# Shaping a nanobody against a Yinghuangia acyl carrier protein

Target sequence: MNAPFGYEELSSLMKATAGIAADPLEMAANPESSFADFGLDSLGLMAIVAEIEHNYGTPLGPDAENRKSPREFVELVNSQLTSGV

Starting nanobody sequence: QVQLVESGGGLVQAGGSLRLSCGASGTISDTSANGWYRQASGKQRELVASIDDLDYAAYADSVKGRFTISRDNAKNTVYLQMNSLKPEDTAVYYCKARVLEDGSYKDYWGQGTQVTVSS

Predicted complex (target, then binder):
């Protein structure tokens, strides 16, 4: 139907794991933005990676925590979810 | 140099549908994101739908489930399919393109198309 992981899913995880209210519209409209621009630090990103791996049962690889932007992160997550299936 | 032109607006009864199109009049190379905004009389312009260069889209809560943004890269055209229209959707709708030009991000806007939803 749609990609398994998009900006709305990422926004929900940022709120649930790091308490950050980031608008998925802003992420889609500003793909050049970094996680830091939305207030997410590296520790917060590590928590999101762990949550995705836990919920989807799919490892994201060692570089997931190094993706600096929501756009790069969404792209990586979807590539792992589709290749792992 | 580059101009965006909206089309497809008009008068429609509540519950109806319209499909807005946004075409570019010049060459646009590195579009990073496209968006549809609307501005009702006496209100601030609001972003209602956005799509990035990987086709990941997001929507304002007020239109979620009713509006769909899409792109046709071959035609260099962006669409907004608006279903189940309500009188509160009445507004001037603007398309925007965010483009990487010469190492800088630039925003291009259309002139707007009026959508009027009658009860």
């Amino acid at each position: 139907m749609n990609a398994p992981f998009g900006y709305e899913e990422l926004s929900s995880l940022m709120k649930a794991t790091a308490g950050i209210a980031a608008d998925p519209l802003e992420m889609a409209a500003n793909p050049e933005s970094s996680f830091a621009d939305f207030g997410l630090d590296s520790l917060g990103l590590m928590a999101i990676v762990a949550e995705i791996e836990h919920n989807y049962g799919t490892p994201l690889g060692p570089d997931a925590e190094n993706r600096k932007s929501p756009r790069e992160f969404v792209e990586l997550v979807n590539s792992q979810l589709t290749s792992g299936v | 140099q580059v101009q965006l032109v909206e089309s497809g607006g008009g008068l429609v009864q509540a519950g109806g549908s319209l499909r807005l199109s946004c075409g570019a009049s010049g060459t646009i190379s590195d579009t990073s994101a496209n968006g549809w905004y609307r501005q009702a009389s006496g209100k601030q312009r609001e972003l209602v739908a956005s799509i990035d260069d990987l086709d990941y889209a997001a929507y304002a809560d007020s239109v979620k489930g009713r509006f769909t943004i899409s792109r046709d890269n071959a035609k260099n055209t962006v669409y907004l399919q608006m279903n189940s229209l309500k009188p509160e959707d009445t507004a001037v709708y603007y398309c925007k393109a965010r483009v990487l030009e010469d190492g800088s991000y630039k925003d291009y806007w259309g002139q707007g198309t009026q959508v009027t939803v009658s009860s």

The site on this acyl carrier protein includes a largely nonpolar helical patch (Pro24, Leu25, Ala28, Ala29) and the loop after it (Asn30, Pro31, Glu32). Other helical residues of the target complete it: Tyr7, Glu8, Arg71, Val74, Glu75 and Asn78. The nanobody's CDR2 lies across the helices, while CDR1 and CDR3 meet the loop.

All structures and binding effects described here are computed, and none is measured. Each design is made from the best so far, called the reference, and compared with it. Numbering is sequential along each chain and follows no antibody scheme. From here on, residues belong to the binder unless marked as the target's.

## The target loop and its neighboring helix

Design 1. What happens with Ala33Tyr and Tyr59Arg? Ala33 in CDR1 rests against target Ala29 and Pro31, while Tyr59 in CDR2 grazes target Glu8 and Leu25.

Result: Predicted binding is weaker, so the starting design remains the reference. No reliable binding arrangement emerges. Tyrosine may be too bulky at position 33, but the two effects cannot be separated.

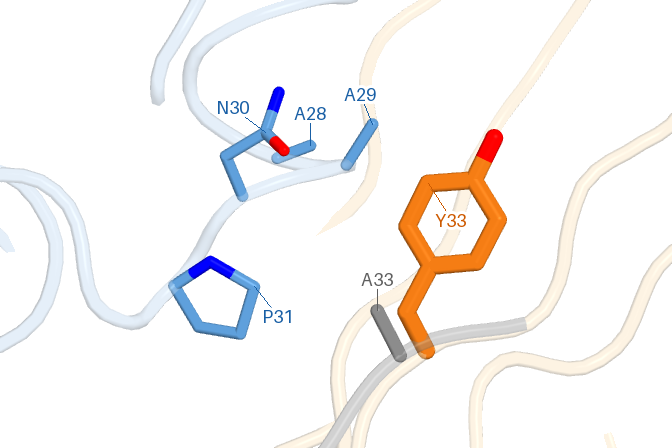
Ala33Tyr, with the old side chain in gray, the new one in orange, and target Ala28 through Pro31 in blue. These views use one predicted model apiece and draw its polar contacts as dashes; the text follows the consensus of the predictions, so the two can differ.

Design 2. What does Lys96Arg do in CDR3, where the lysine makes no lasting contact with the target?

Result: The predicted effect is positive, and this becomes the reference. Arg96 hydrogen-bonds to target Asn30 and the backbone of target Ala29, and Ser50 gains a bond to the backbone of target Ala28. Arginine's broad guanidinium group probably reaches acceptors that lysine misses.

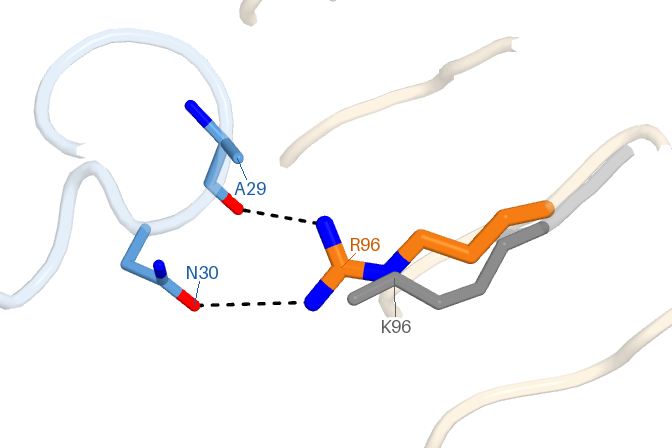
Lys96Arg beside target Ala29 and Asn30.

## CDR2 across the helices

Design 3. How do Asp53Tyr and Tyr56Leu fare together? Asp53 forms a salt bridge with target Arg71. Tyr56 lies against target Ala3, Tyr7 and Val74 and hydrogen-bonds to target Asn78.

Result: The pair underperforms in silico and is dropped. Tyr53 touches and hydrogen-bonds to target Arg71, which Leu54 no longer contacts. Leu56 keeps only target Tyr7 and Val74. The lost charge pair is a plausible cost, though either mutation could contribute.

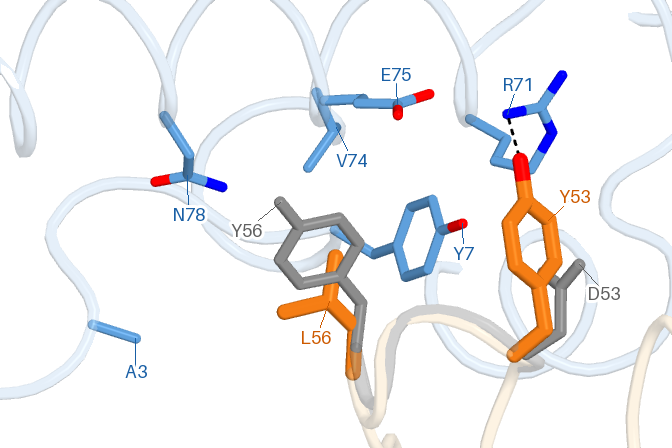
Asp53Tyr and Tyr56Leu with target Tyr7, Arg71, Val74 and Asn78.

Design 4. What if Asp53Gly alone replaces the partner of target Arg71?

Result: The mutation is predicted to weaken binding, so Asp53 stays. Gly53 has no stable target contact. Both replacements tried here remove the negative charge, suggesting that the salt bridge matters.

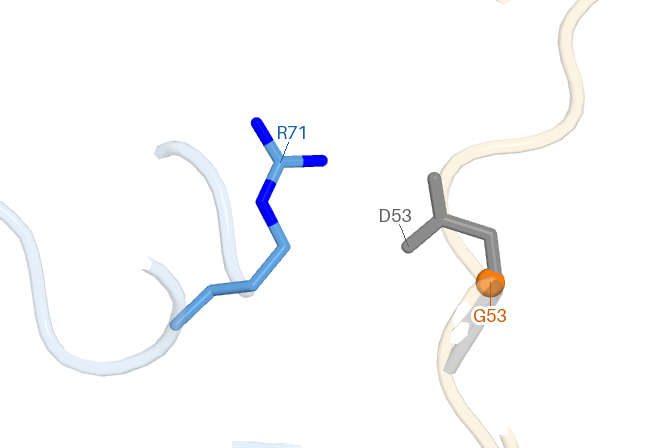
Asp53Gly beside target Arg71.

Design 5. What follows from Ser50Leu with Ile51Phe? Ser50 sits against target Ala28 and Ala29, hydrogen-bonding to the former's backbone, while Ile51 only brushes target Ala28.

Result: The calculation disfavors the pair, and neither is kept. Leu50 still meets both alanines, but Phe51 makes no lasting contact. Despite new contacts from Tyr56 and Tyr105, Ala33 loses target Ala29 and Pro31, and Asp52 loses its hydrogen bond to target Tyr7. The added bulk may shift how the binder sits.

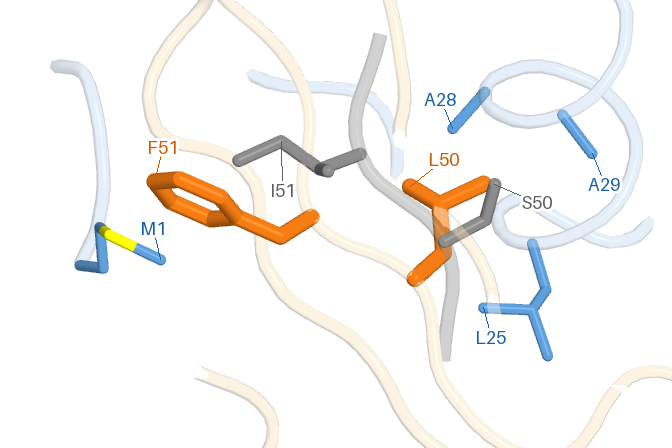
Ser50Leu and Ile51Phe near target Leu25, Ala28 and Ala29.

## Around target Pro31 and Glu32

Design 6. How does CDR1 respond to Ser32Ala and Ala33Pro? Ser32 skims target Pro31, and Ala33 fits against target Ala29 and Pro31.

Result: The predicted effect is negative, and the reference stands. Neither new residue holds a target contact, and the Ser50 hydrogen bond moves from the backbone of target Ala28 to that of target Leu25. Proline may distort CDR1, although its effect is not isolated.

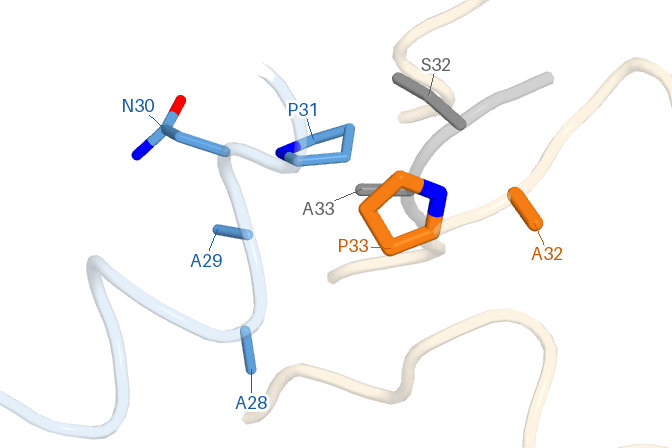
Ser32Ala and Ala33Pro with target Ala28 through Pro31.

Design 7. What does Tyr105Arg change in CDR3, where the tyrosine leans on target Glu32?

Result: Predicted binding is about the same, so Tyr105 stays. Arg105 keeps the contact and adds a salt bridge, and Leu100 also reaches target Glu32. However, Arg96 loses its bond to target Asn30, so gains and losses may cancel.

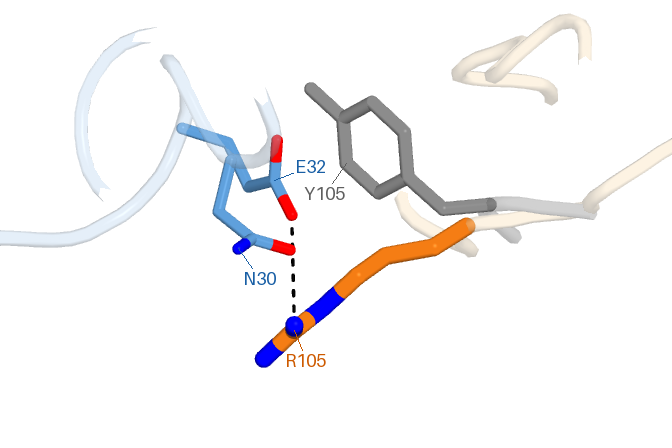
Tyr105Arg beside target Asn30 and Glu32.

Design 8. What comes of combining Ser32Arg and Arg98Val? Ser32 lightly touches target Pro31, and Arg98 in CDR3 forms a salt bridge with target Glu32.

Result: Predicted binding is far weaker, and both mutations are discarded. The complex is too uncertain for contacts to be read. Valine cannot keep the salt bridge, and arginine might crowd position 32, so either could be responsible.

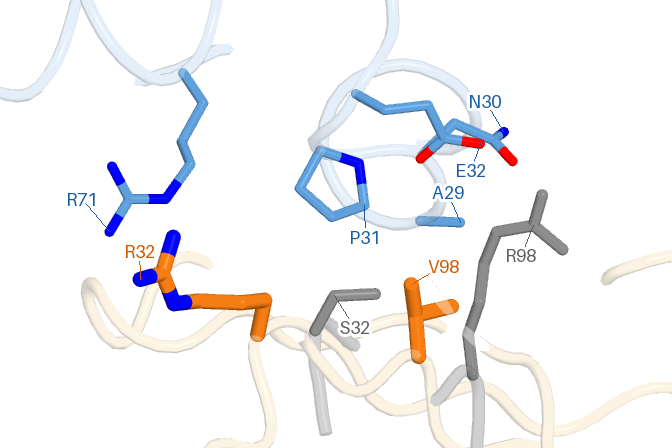
Ser32Arg and Arg98Val with target Ala29 through Glu32 and Arg71.

## CDR2 and the loop-facing residues

Design 9. Does Tyr59Phe make a difference? It removes the hydroxyl from a residue that only grazes target Glu8 and Leu25.

Result: The predicted effect is neutral, and Tyr59 is retained. Phe59 has the same faint contacts, so the hydroxyl appears to add little.

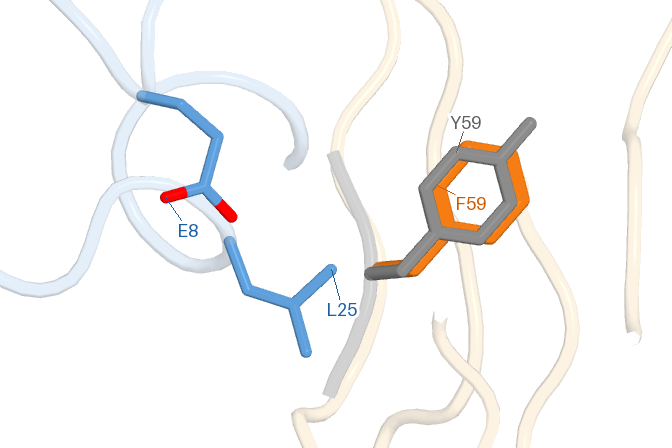
Tyr59Phe near target Glu8 and Leu25.

Design 10. What happens when Arg98Gln puts a neutral amide in place of the salt-bridge partner of target Glu32?

Result: This design is disfavored by the calculation, so Arg98 stays. Gln98 hydrogen-bonds to target Glu32, while Arg96 loses its bond to target Asn30. A neutral hydrogen bond seems a poor substitute for the charge pair.

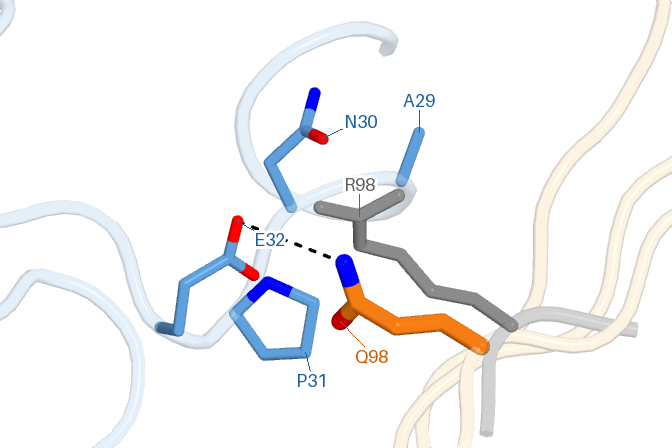
Arg98Gln with target Ala29 through Glu32.

Design 11. How does Ser50Ala fare? The serine touches target Ala28 and Ala29 and hydrogen-bonds to the backbone of target Ala28.

Result: It is predicted to strengthen binding and joins Lys96Arg in the reference. Ala50 rests on both alanines without the hydrogen bond. A methyl group probably suits this nonpolar patch because it avoids both the cost of burying a hydroxyl and the bulk of leucine.

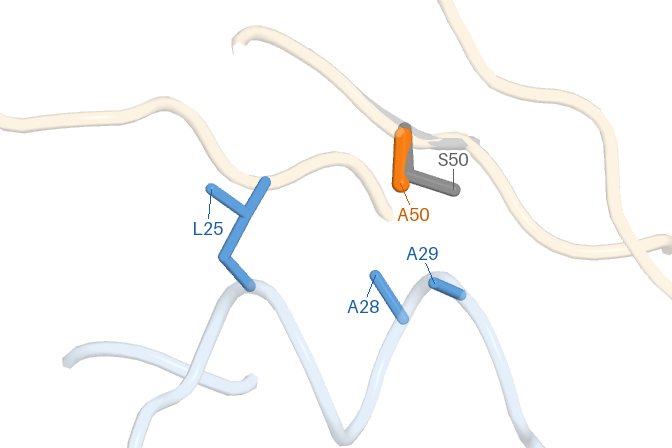
Ser50Ala beside target Leu25, Ala28 and Ala29.

Design 12. What do Tyr56Arg and Arg98Trp do together? Tyr56 contacts target Tyr7 and Val74 and hydrogen-bonds to target Asn78. Arg98 lies along target Glu32 and pairs with its charge.

Result: The predicted effect is strongly negative, and the reference is unchanged. The binder cannot be placed with confidence. Putting a charge against a nonpolar surface and removing the salt bridge are both possible causes.

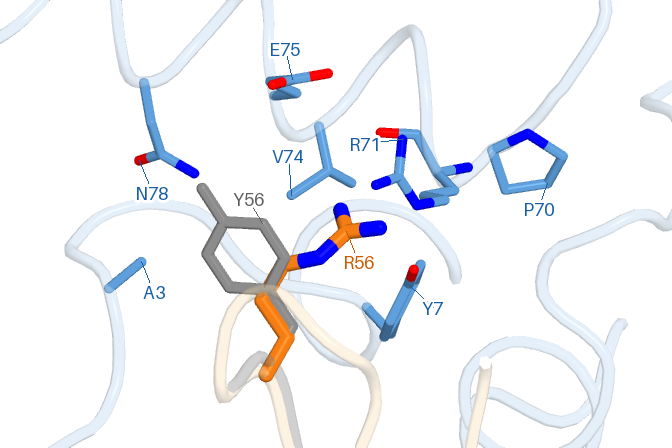
Tyr56Arg laid onto the earlier design's pose, with target Tyr7, Arg71, Val74 and Asn78.

## The rim of the interface

Design 13. What is the effect of Tyr59Val, which swaps the ring skimming target Glu8 and Leu25 for a short branched side chain?

Result: The calculation finds little difference, and Tyr59 stays. Val59 brushes the same residues. Since phenylalanine behaves likewise, this position probably contributes little.

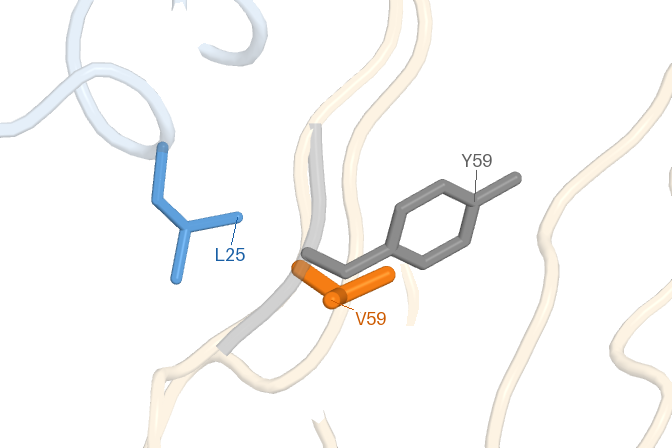
Tyr59Val near target Leu25.

Design 14. What about Ser32Val in CDR1, where the serine now makes glancing contact with target Pro31 and Glu32?

Result: Predicted binding is essentially unchanged, so Ser32 remains. Val32 settles against target Pro31, but this nonpolar contact may be too peripheral to matter.

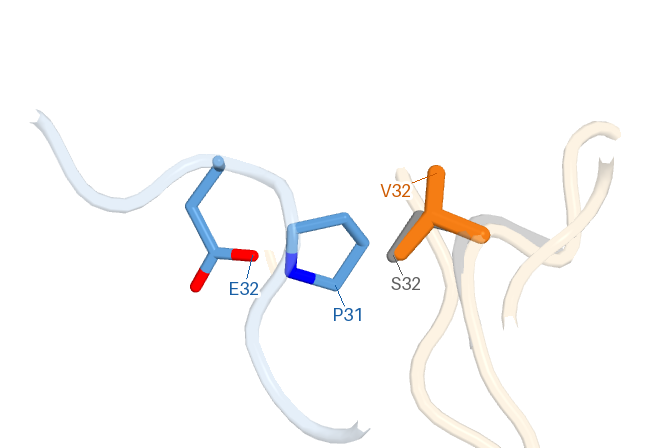
Ser32Val beside target Pro31 and Glu32.

## The target's Tyr7–Val74 surface and the binder's CDR3

Design 15. How does Tyr56Phe compare with the reference? Tyr56 rests on target Tyr7 and Val74 and hydrogen-bonds to target Asn78.

Result: The two perform about equally in silico, and Tyr56 is kept. Phe56 lies against target Gly6, Tyr7, Val74 and Asn78. The hydrogen bond appears either dispensable or offset by the extra packing.

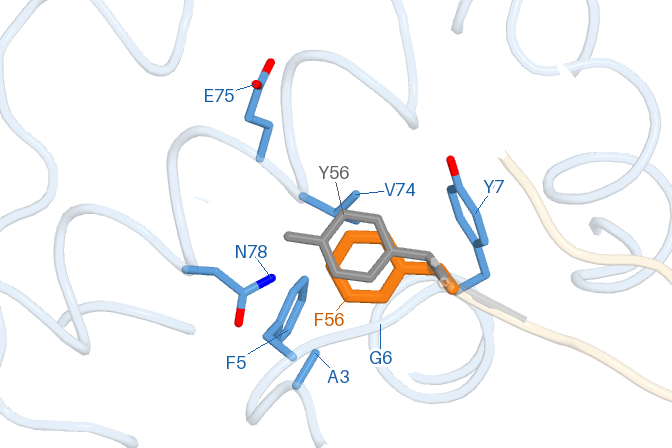
Tyr56Phe with target Gly6, Tyr7, Val74 and Asn78.

Design 16. What follows from Arg96Leu with Tyr105Asn? Arg96 hydrogen-bonds to target Asn30 and the backbone of target Ala29, and Tyr105 touches target Glu32.

Result: The pair is predicted to weaken binding and is set aside. Leu96 has no lasting contact. Asn105 hydrogen-bonds to target Glu32, while Arg98 gives up its packing and salt bridge there for a bond to the backbone of target Ala29. Disruption of this polar network is the likely cost, though neither mutation is tested alone.

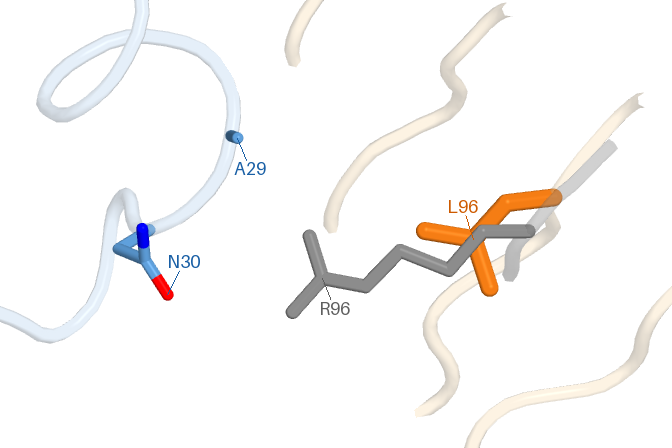
Arg96Leu beside target Ala29 and Asn30.

Design 17. What do Tyr56Ile and Asp107Asn do together? Tyr56 meets target Tyr7 and Val74 and bonds to target Asn78, whereas Asp107 in CDR3 has no stable target contact.

Result: The design outperforms the reference in silico and replaces it. Ile56 fits against target Gly6, Tyr7 and Val74, and Asn107 makes no lasting contact. Arg98 stops packing against target Glu32 but keeps its salt bridge. A compact nonpolar residue may suit position 56, or removing a negative charge may help near the acidic target.

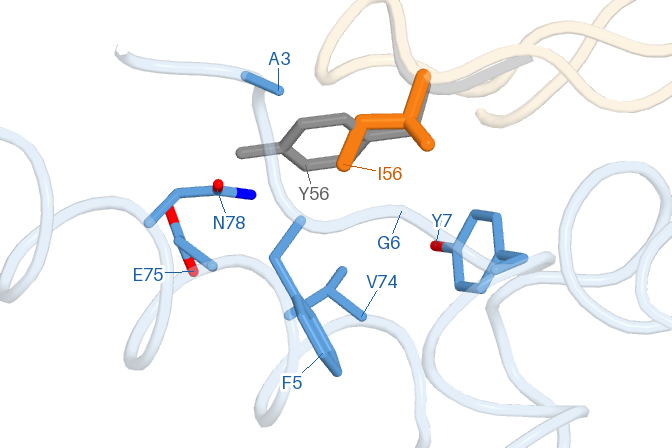
Tyr56Ile with target Gly6, Tyr7, Val74 and Asn78.

Design 18. With Asn107 in place, what does Ile56Phe do where the isoleucine touches target Gly6, Tyr7 and Val74?

Result: Predicted binding is weaker, so Ile56 stays. Phe56 keeps those contacts and adds target Ala3 and Asn78, so contacts alone do not explain the outcome. Because phenylalanine roughly matches tyrosine in design 15, isoleucine probably supplies at least part of the gain in design 17, perhaps through its shape.

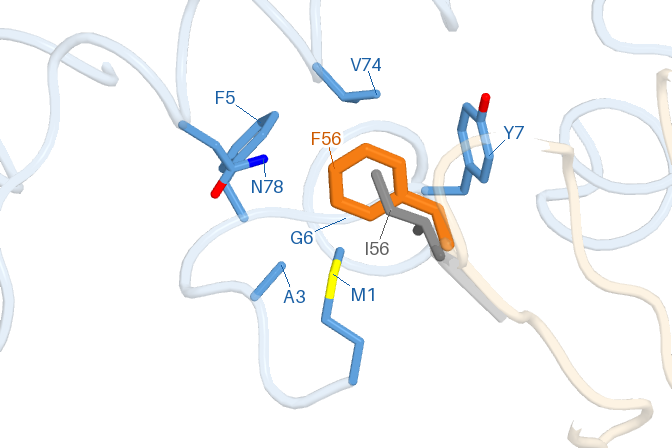
Ile56Phe with target Ala3, Gly6, Tyr7, Val74 and Asn78.

## The whole interface

Design 17 is the best overall. It carries Ser50Ala, Tyr56Ile, Lys96Arg and Asp107Asn. Its predicted binding is far stronger than that of the starting design, and its interface is modelled with confidence.

Final sequence: QVQLVESGGGLVQAGGSLRLSCGASGTISDTSANGWYRQASGKQRELVAAIDDLDIAAYADSVKGRFTISRDNAKNTVYLQMNSLKPEDTAVYYCRARVLEDGSYKNYWGQGTQVTVSS

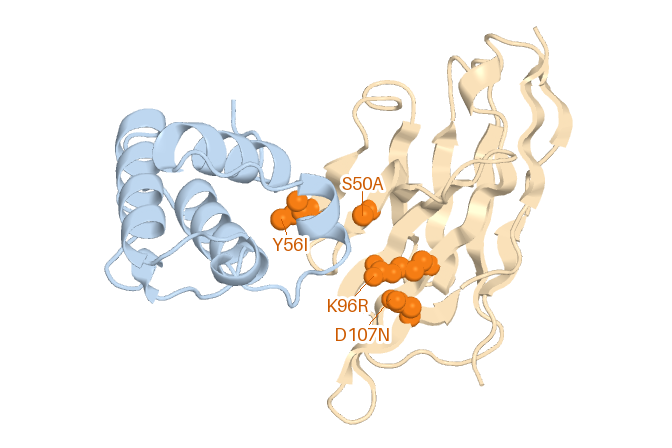
The final complex, with the target in pale blue, the binder in pale orange, and side chains that differ from the start as orange spheres.

The predictions favor a binder that combines compact nonpolar packing with well-placed charges. They prefer alanine at position 50 against target Ala28 and Ala29, and isoleucine over an aromatic ring at position 56 against target Gly6, Tyr7 and Val74. They also favor Asp53 opposite target Arg71, Arg98 opposite target Glu32, and Arg96 donating hydrogen bonds to target Ala29 and Asn30. A small Ala33 seems worth keeping, though that evidence comes only from paired mutations.

Leu47, Asp52, Leu54, Ala58 and Lys64 also contact the target in the model, but their preferences are untested, as is the separate effect of Asn107. Positions 32, 59 and 105 tolerate the single mutations tried, without predicted gain.

The calculations argue against removing the charges at positions 53 and 98 and, less certainly, against bulk at 33, 50 or 51, proline at 33, a charge at 56, or leucine at 96. On this target, extra contacts alone are no sign of stronger predicted binding.